Editing a nanobody against an Anaerococcus methyltransferase

The target is a class I SAM-dependent methyltransferase from Anaerococcus, or possibly one domain of it: MLTNKGFDFWSKEYDKSVEISNNDGSYPFAGYNNILNEIYNDILSKSYSNILDLGFGTGTLTSRLYECGYKVYGQDFSKKMLEVSKEKMPHAKLYLGDFSNGLVDPLLEHKYDAIIATYSLHHLTNKKKIKFLKDLQKLLNNKGCIYIGDIIFSSRKEHDKCMIDAKNEWDKDEIYFVVDEFKDYFPKMKFKKISDCSGIITLNKYI

The starting binder is a nanobody: QVQLQESGGGLVQPGGSLRLSCAASGTIFSLAAAGWYRQAPGKERELVASITRGGNTNYAESVEGRFTISRDNVKNTLYLQMNSLKPEDTAMYYCRDYRSDSWGQGTQVTVSS

Backbone model:
């Protein structure tokens, strides 16, 4: 796992990789723009107010929501991303913190209508993902929703096929969601496949 | 497609007021989040105010306290009440529906003695 400083440098290359992969329709960012747009449009279709964005990055999705008038809260472990996003969203409540240690205390003082994590949970083990998602469900308002837009596979078989097809491009250090492996912990978890290697998980307040 | 039509612009003296309206038509769904933008000659288009479906608002610093955005979901209409107008508010004003990313043709506001 990269250090905070190494991750900050890598963020420029991350944006370039997203453009290339999305344009090619290939791993790791196939369907990226569609994922962001679907989450954005679903939030706009509802009477939401408070939005928590986990791993907000340069604010690609979050700044669109901020411009619309939503109350934006966020956490990212990259100091560089925090600095960039604060310029775009001066009234947003944005904090530095590592998700493996949970949310920073100021974010725990609120309830949220939407909690968003886009391409930001890859470094968590499955055990940590489960705990983190259960903790996030407690922070939802009634009728609130968690949106996870990411590299996501329906089954381990589909995951392994993508890994083989990606060859040297596959990132062995990343831990992607495999929906079938989470269903026992979140029976009402919904998944919408967007590409061969990506999609949107949604979770409500209760299991 | 959502069709947007602005109205209510005009010539007004400094300190005066205007109310802009933006009527949405062309589809059966209502406006989602929507906003007012303005463009003065030689400048880039800038956000003036925005409002979510649920009523949360965002204002440019230069207009906060003077302008009020509101919406009527039954009439599918967006409003901008502009008070204490200044010469620097002179611009073409546009409404935008964020979901369809549609823009109107604009209404001119001119603040001059």
């Amino acid at each position: 796992m990269l250090t905070n400083k190494g991750f900050d440098f890598w963020s420029k290359e991350y944006d370039k990789s997203v453009e290339i992969s999305n344009n090619d329709g290939s791993y790791p960012f196939a369907g990226y723009n569609n994922i962001l747009n679907e989450i954005y449009n679903d939030i706009l279709s509802k009477s939401y107010s408070n939005i928590l964005d986990l791993g907000f990055g340069t604010g690609t999705l979050t700044s669109r929501l901020y411009e619309c008038g939503y109350k934006v809260y966020g956490q990212d472990f990259s100091k560089k991303m925090l600095e960039v996003s604060k310029e775009k969203m001066p009234h947003a409540k944005l904090y530095l913190g590592d998700f493996s240690n949970g949310l920073v205390d100021p974010l725990l003082e609120h309830k949220y209508d939407a909690i968003i994590a886009t391409y930001s949970l890859h470094h968590l083990t499955n055990k940590k993902k489960i705990k983190f998602l259960k903790d996030l469900q407690k922070l939802l308002n009634n009728k609130g929703c968690i949106y996870i837009g990411d590299i996501i596979f329906s089954s381990r078989k589909e995951h392994d096929k993508c890994m083989i097809d990606a060859k040297n491009e596959w990132d062995k250090d990343e831990i992607y969601f495999v929906v079938d492996e989470f269903k026992d912990y979140f029976p009402k978890m919904k998944f919408k496949k967007i590409s061969d290697c990506s999609g949107i998980i949604t979770l409500n307040k209760y299991i | 497609q959502v069709q947007l039509q602005e109205s209510g612009g005009g010539l007004v003296q400094p300190g005066g007021s205007l109310r802009l309206s933006c009527a949405a038509s062309g589809t059966i769904f209502s406006l989602a989040a929507a906003g007012w933008y303005r463009q003065a000659p030689g400048k880039e288009r800038e956000l003036v105010a925005s409002i979510t479906r649920g009523g949360n608002t965002n204002y440019a610093e230069s207009v906060e306290g003077r302008f009020t955005i509101s919406r009527d979901n039954v009439k599918n209409t967006l409003y901008l009440q502009m008070n204490s107008l200044k010469p620097e508010d002179t611009a073409m004003y546009y409404c935008r529906d964020y979901r369809s990313d549609s823009w109107g043709q604009g209404t001119q506001v001119t603040v001059s003695s």

The site spans target residues Tyr40 to Ser49 and Tyr66 to Lys71, two stretches that each run from a helix into a loop, along with His91. The nanobody meets it with its three binding loops, CDR1 to CDR3, and part of its framework. Numbering is sequential along each chain, not by an antibody scheme. All structures and binding effects here come from computation rather than experiment. Each candidate is compared with the parent sequence, the best design so far.

We begin with binder Asn58 to Arg, in CDR2, where the asparagine only grazes target Tyr66, Glu67 and Gly69. Predicted affinity improves, and this becomes the parent sequence. The arginine lies against Tyr66 and hydrogen bonds to it and to the backbone at Tyr66 and Tyr70. Its length and several donor groups probably reach partners that asparagine cannot.

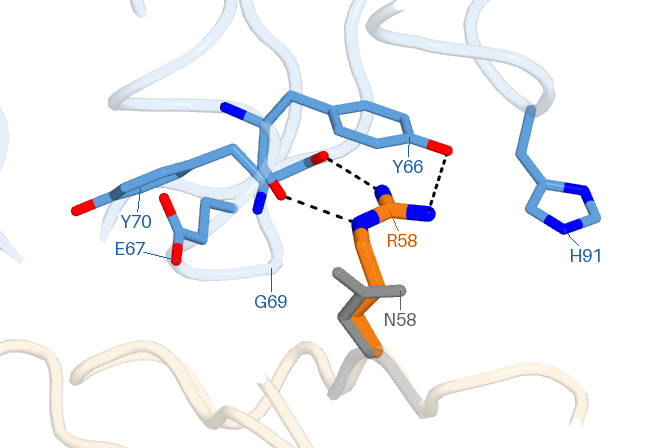
Binder Asn58 to Arg near target Tyr66, Glu67, Gly69 and Tyr70, with the old side chain gray, the new one orange and target residues blue. Only one of the repeated predictions is pictured each time, with dashes for its possible hydrogen bonds; some don't hold up in repeat predictions, and the text doesn't count them.

Binder Thr57 to Gly changes a CDR2 residue that just brushes target Gly69. The edit is predicted to be strongly unfavorable, and no reliable pose emerges. So faint a contact cannot explain this, though glycine may loosen the backbone between two contacting residues.

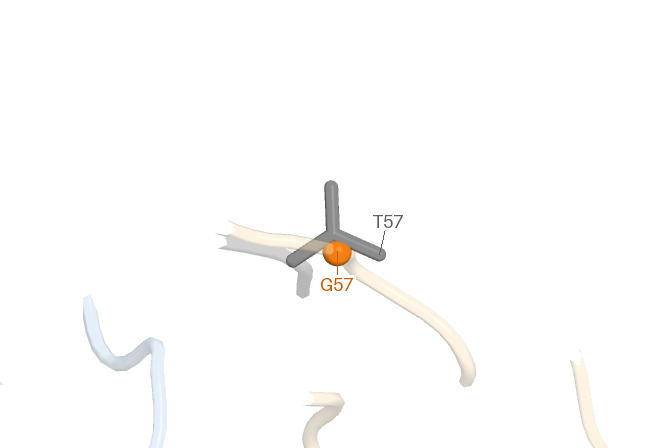
Thr57 to Gly laid onto the parent's pose, with no target residue near enough to draw.

The next candidate combines binder Ala33 to Gln in CDR1 with Tyr98 to Thr in CDR3. Both old residues touch target Cys68, and Ala33 also meets Leu44. Modelled engagement fades sharply, leaving no dependable pose. Glutamine may crowd this nonpolar patch or threonine may leave it uncovered, but their effects cannot be separated.

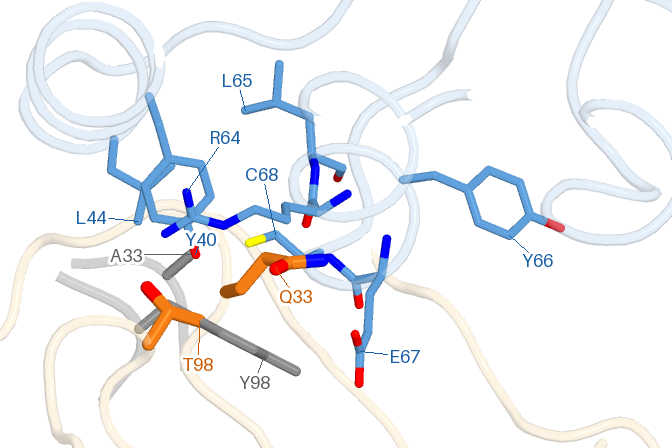
Ala33 to Gln and Tyr98 to Thr laid onto the parent's pose, near target Tyr40, Leu44, Glu67 and Cys68.

Three CDR2 edits come together in binder Arg53 to Ser, Gly54 to Pro and Asn56 to Trp. Arg53 hydrogen bonds to the backbone of target Ser45, Gly54 skims Ser47 and Tyr48, and Asn56 hydrogen bonds to Ser49. Predicted affinity declines. The pose shifts: Ser53 makes a backbone bond with Leu44, Pro54 rests on Ser45 and Lys46, and Trp56 finds no lasting partner. A new salt bridge from binder Arg96 to target Glu67 apparently cannot offset the lost contacts.

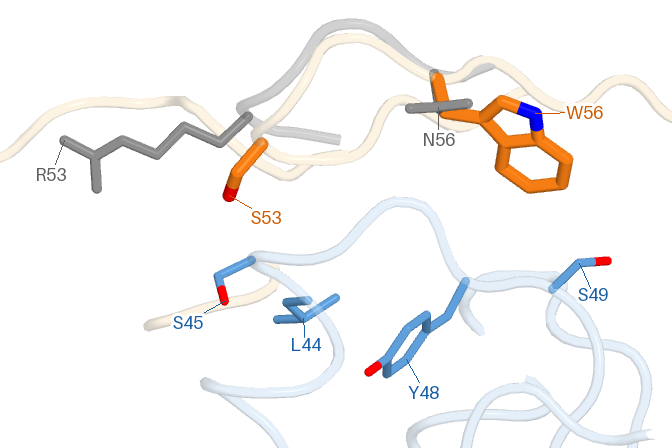
Arg53 to Ser and Asn56 to Trp near target Leu44, Ser45, Tyr48 and Ser49, with the old binder laid onto the new pose.

Binder Thr52 to Tyr alters a CDR2 residue seated against target Gly69 and Tyr70. This is computed to be unfavorable for binding. The tyrosine still meets Tyr70 and bonds to the Cys68 backbone, but the nanobody moves, losing the Ala32 contact with Leu44 and the Ala33 contact with Cys68. The ring may be too large for the original fit.

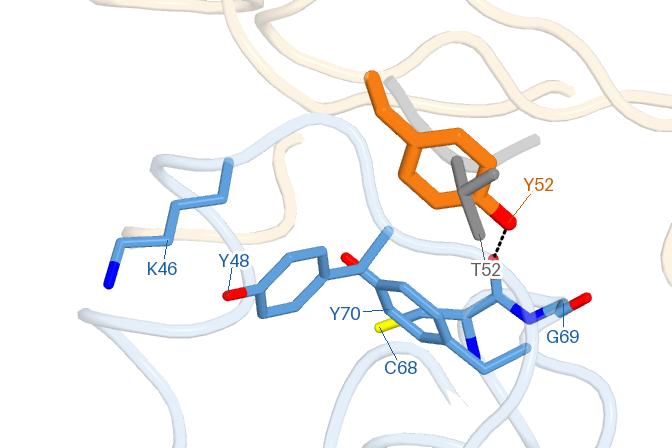
Thr52 to Tyr near target Cys68, Gly69 and Tyr70.

Binder Thr52 to Arg replaces the same contact with target Gly69 and Tyr70. Engagement is expected to weaken greatly, and the model settles on no convincing pose. A long, charged side chain probably has trouble fitting here.

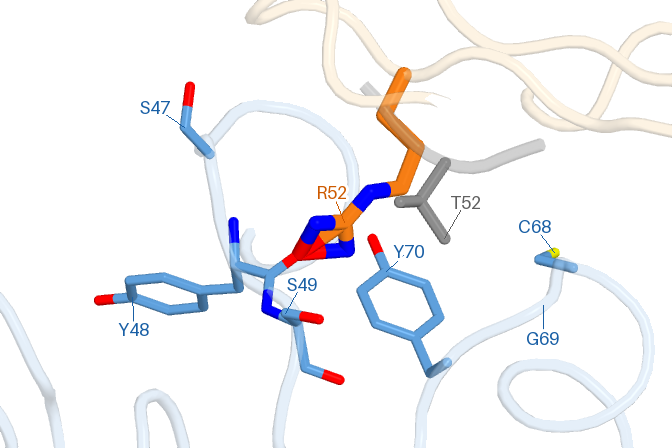
Thr52 to Arg near target Ser49, Cys68, Gly69 and Tyr70.

In CDR3, binder Arg99 to Gln changes a residue in marginal contact with target Asn41, Leu44 and Ser45. Predicted affinity rises, and the edit joins the parent sequence. Glutamine touches them just as lightly. Elsewhere, binder Arg53 gains packing on Lys46 and Tyr98 on Leu44, while Ala32 and Ala33 lose theirs. The local contacts offer no clear reason for the gain.

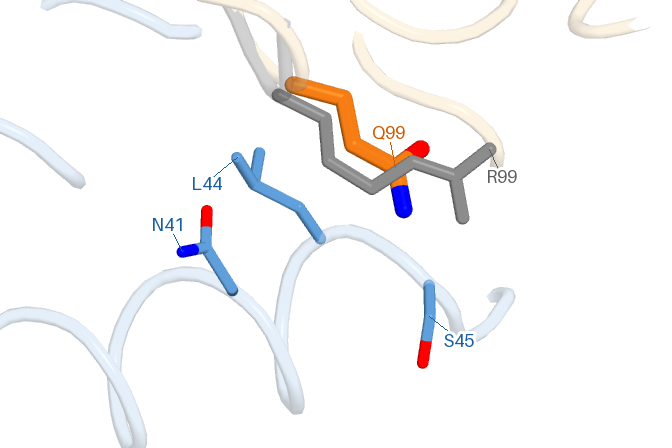
Arg99 to Gln near target Asn41, Leu44 and Ser45.

Binder Ser50 to Pro edits a CDR2 residue that hydrogen bonds to the backbone of target Glu67 and Cys68. The prediction is unfavorable. Proline sits against Glu67, Cys68 and Gly69 but cannot donate a hydrogen bond, and binder Arg58 loses its bond to Tyr70. Packing seems a poor substitute for these polar links.

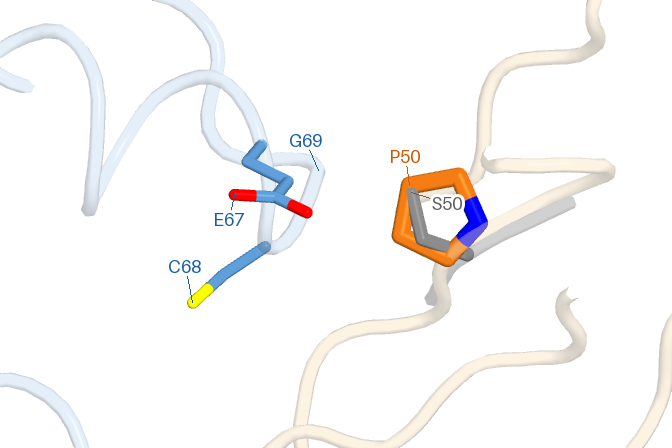
Ser50 to Pro near target Glu67, Cys68 and Gly69, with the old binder laid onto the new pose.

Binder Gly54 to Ala adds a methyl group where the loop skims target Ser47 and Tyr48. Modelled engagement holds about steady, so the parent sequence stays. Alanine rests on Ser47, a contact that seems tolerated but adds little.

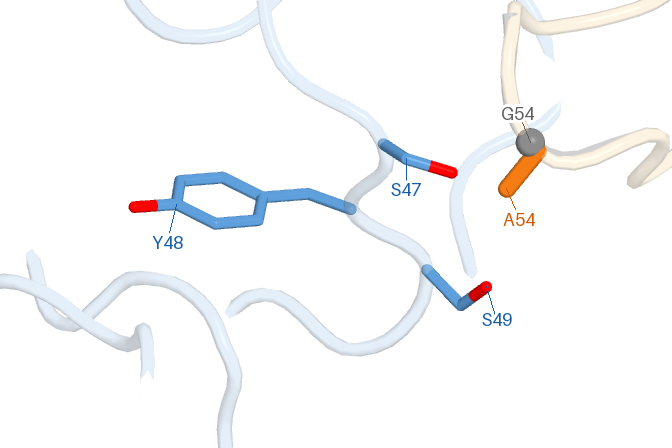
Gly54 to Ala near target Ser47, Tyr48 and Ser49.

Binder Ser50 to Arg is paired with Tyr98 to Arg. The serine bonds to the backbone of target Glu67 and Cys68, and the tyrosine covers Leu44 and Cys68. Predicted affinity falls steeply, with no credible pose. Although Glu67 offers an opposite charge, two arginines may be too bulky and polar here, and either could be responsible.

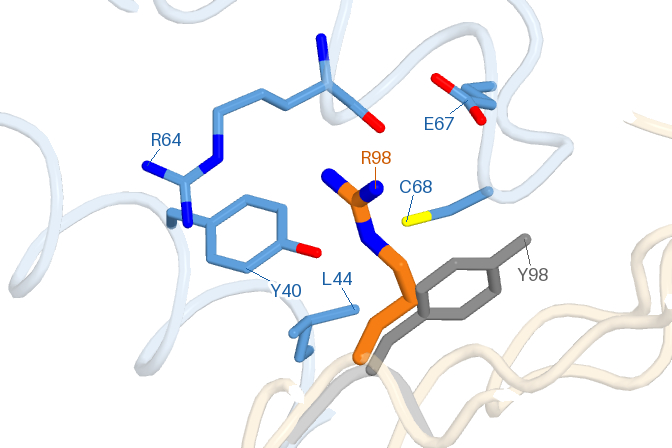
Tyr98 to Arg laid onto the parent's pose, near target Leu44, Glu67 and Cys68.

Binder Asn56 to Tyr replaces the residue that touches and hydrogen bonds to target Ser49. The edit is computed to be highly unfavorable. Tyrosine leans on Ser47 instead, and binder framework residue Leu47 loses contact with Glu67. Like tryptophan earlier, the ring misses Ser49, suggesting that a compact polar group suits this spot.

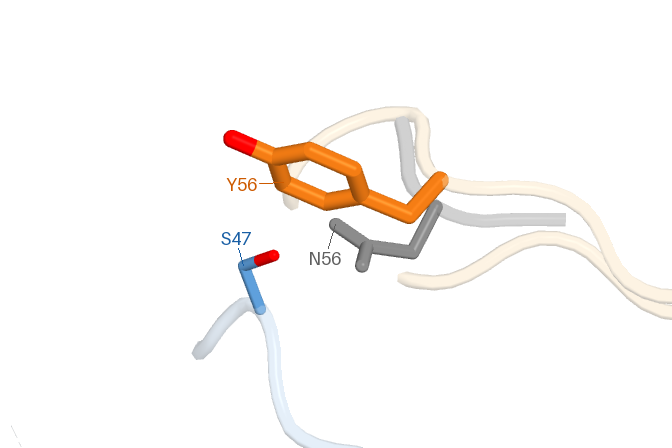
Asn56 to Tyr near target Ser47, with the old binder laid onto the new pose.

Binder Ala33 to Val enlarges a residue that now scarcely reaches target Leu44. Engagement is predicted to strengthen, and the edit is carried forward. Valine presses against both Leu44 and Cys68, while binder Gln99 takes over from Tyr98 in contacting Leu44. The two extra methyl groups plausibly fill a nonpolar gap.

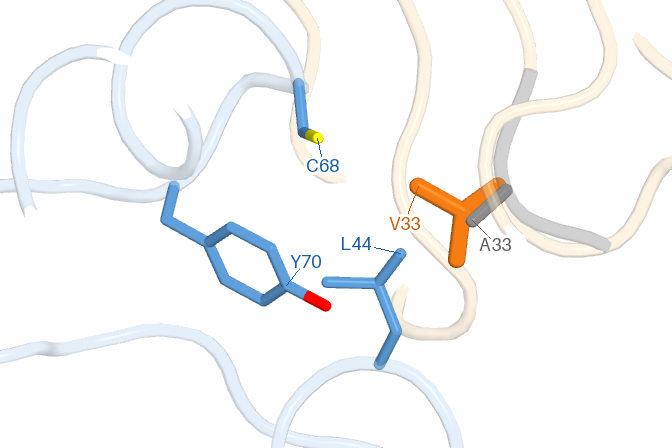
Ala33 to Val near target Leu44, Cys68 and Tyr70.

Binder Gly54 to Tyr puts a ring where glycine passes lightly by target Ser47 and Tyr48. Computed affinity drops far below the parent's, and no trustworthy pose is found. A space that accepts alanine probably cannot hold tyrosine.

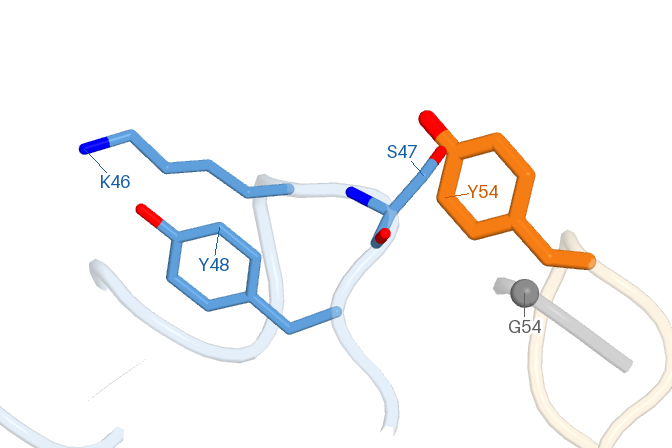
Gly54 to Tyr laid onto the parent's pose, near target Lys46, Ser47 and Tyr48.

Binder Arg53 to Asp reverses the charge of a residue that bonds to the backbone of target Leu44 and Ser45 and lies along Ser45, Lys46 and Ser47. This is predicted to be very unfavorable. Aspartate touches and bonds only to Ser47. Backbone carbonyls at a helix end welcome positive hydrogen bond donors, so a short acid is likely a poor match.

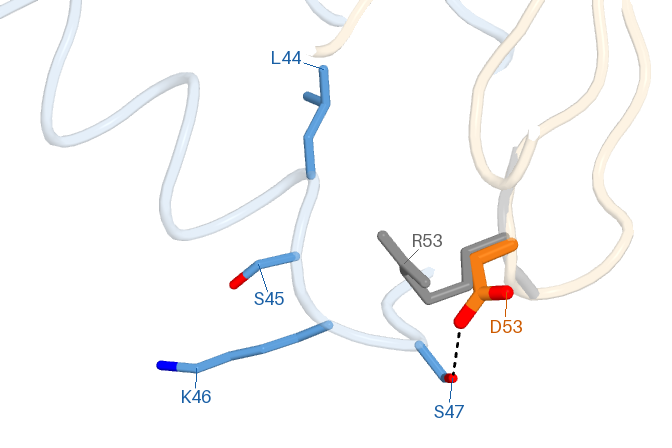
Arg53 to Asp near target Leu44, Ser45, Lys46 and Ser47.

Another candidate combines binder Ala32 to Lys, Gly54 to Ala and Gly55 to Asp. Of the old residues, only Gly54 approaches the target, at Ser47 and Tyr48. Modelled engagement intensifies, and all three edits enter the parent sequence. Ala54 meets Ser47, while Lys32 and Asp55 make no stable contact. Since Ala54 alone was neutral in an earlier parent, the contacts leave this gain unexplained.

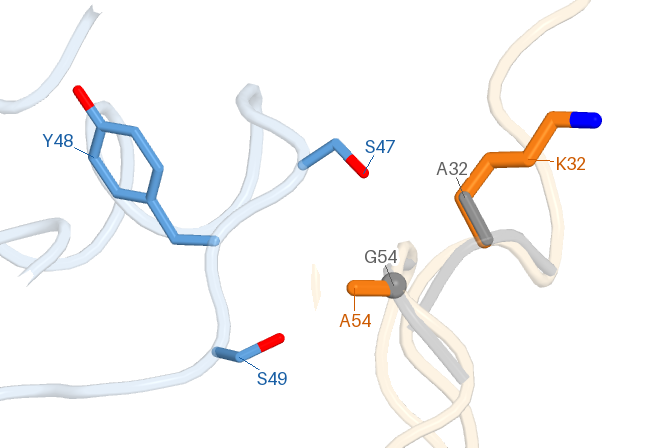
Ala32 to Lys and Gly54 to Ala, with target Ser47, Tyr48 and Ser49 drawn and the old binder laid onto the new pose.

Binder Thr52 to Val swaps a hydroxyl for a methyl beside target Gly69 and Tyr70. Predicted affinity declines sharply. Valine keeps both contacts and adds Cys68, but binder Arg53 loses its bond to Leu44 and its packing on Ser45 and Lys46. Size alone is evidently not enough, and the hydroxyl may help position the loop.

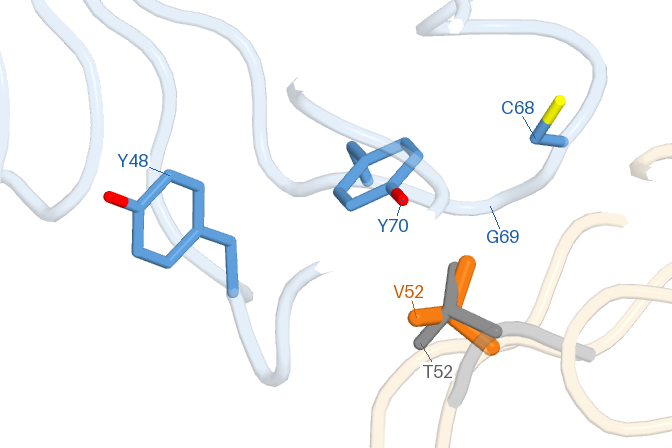
Thr52 to Val near target Tyr48, Cys68, Gly69 and Tyr70.

Binder Ile28 to Ser and Phe29 to Ser change two CDR1 residues that have no sustained contact with the target. The pair is predicted to be favorable and is kept. Neither serine makes a lasting contact either, so any benefit is presumably indirect, perhaps through the loop's shape.

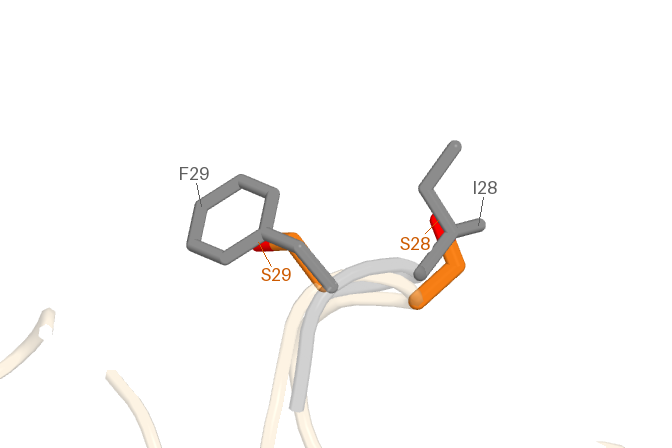
Ile28 to Ser and Phe29 to Ser, with no target residue near enough to draw.

This candidate is the best overall, with a confidently modelled interface and much better predicted binding than the start. It carries Ser28, Ser29, Lys32, Val33, Ala54, Asp55, Arg58 and Gln99: QVQLQESGGGLVQPGGSLRLSCAASGTSSSLKVAGWYRQAPGKERELVASITRADNTRYAESVEGRFTISRDNVKNTLYLQMNSLKPEDTAMYYCRDYQSDSWGQGTQVTVSS

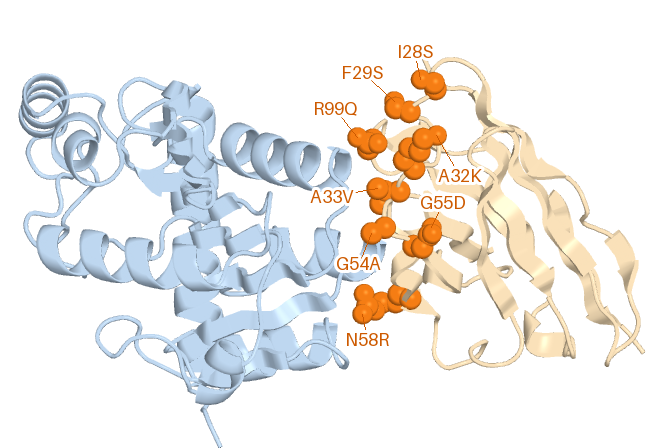
The final complex, with the target pale blue, the binder pale orange and the changed side chains as orange spheres.

For this target, the predictions favor a CDR2 rich in hydrogen bond donors. Binder Ser50 offers a small hydroxyl to the backbone of target Glu67 and Cys68, and Asn56 a compact amide to Ser49. Arg53 reaches the backbone at Leu44 and Ser45, and Arg58 at Tyr66 and Tyr70. Threonine is preferred at binder position 52, against target Gly69 and Tyr70, and at 57. The target's nonpolar Leu44 and Cys68 suit a modest hydrophobic side chain, binder Val33, flanked by Tyr98 and Gln99, while framework Tyr37 and Leu47 meet target Glu67.

In the binder, the predictions disfavor proline at 50, tyrosine, arginine or valine at 52, an acid at 53, aromatic rings at 54 or 56, and glycine at 57. Replacing Tyr98 also fared badly, though it was only tried alongside other edits.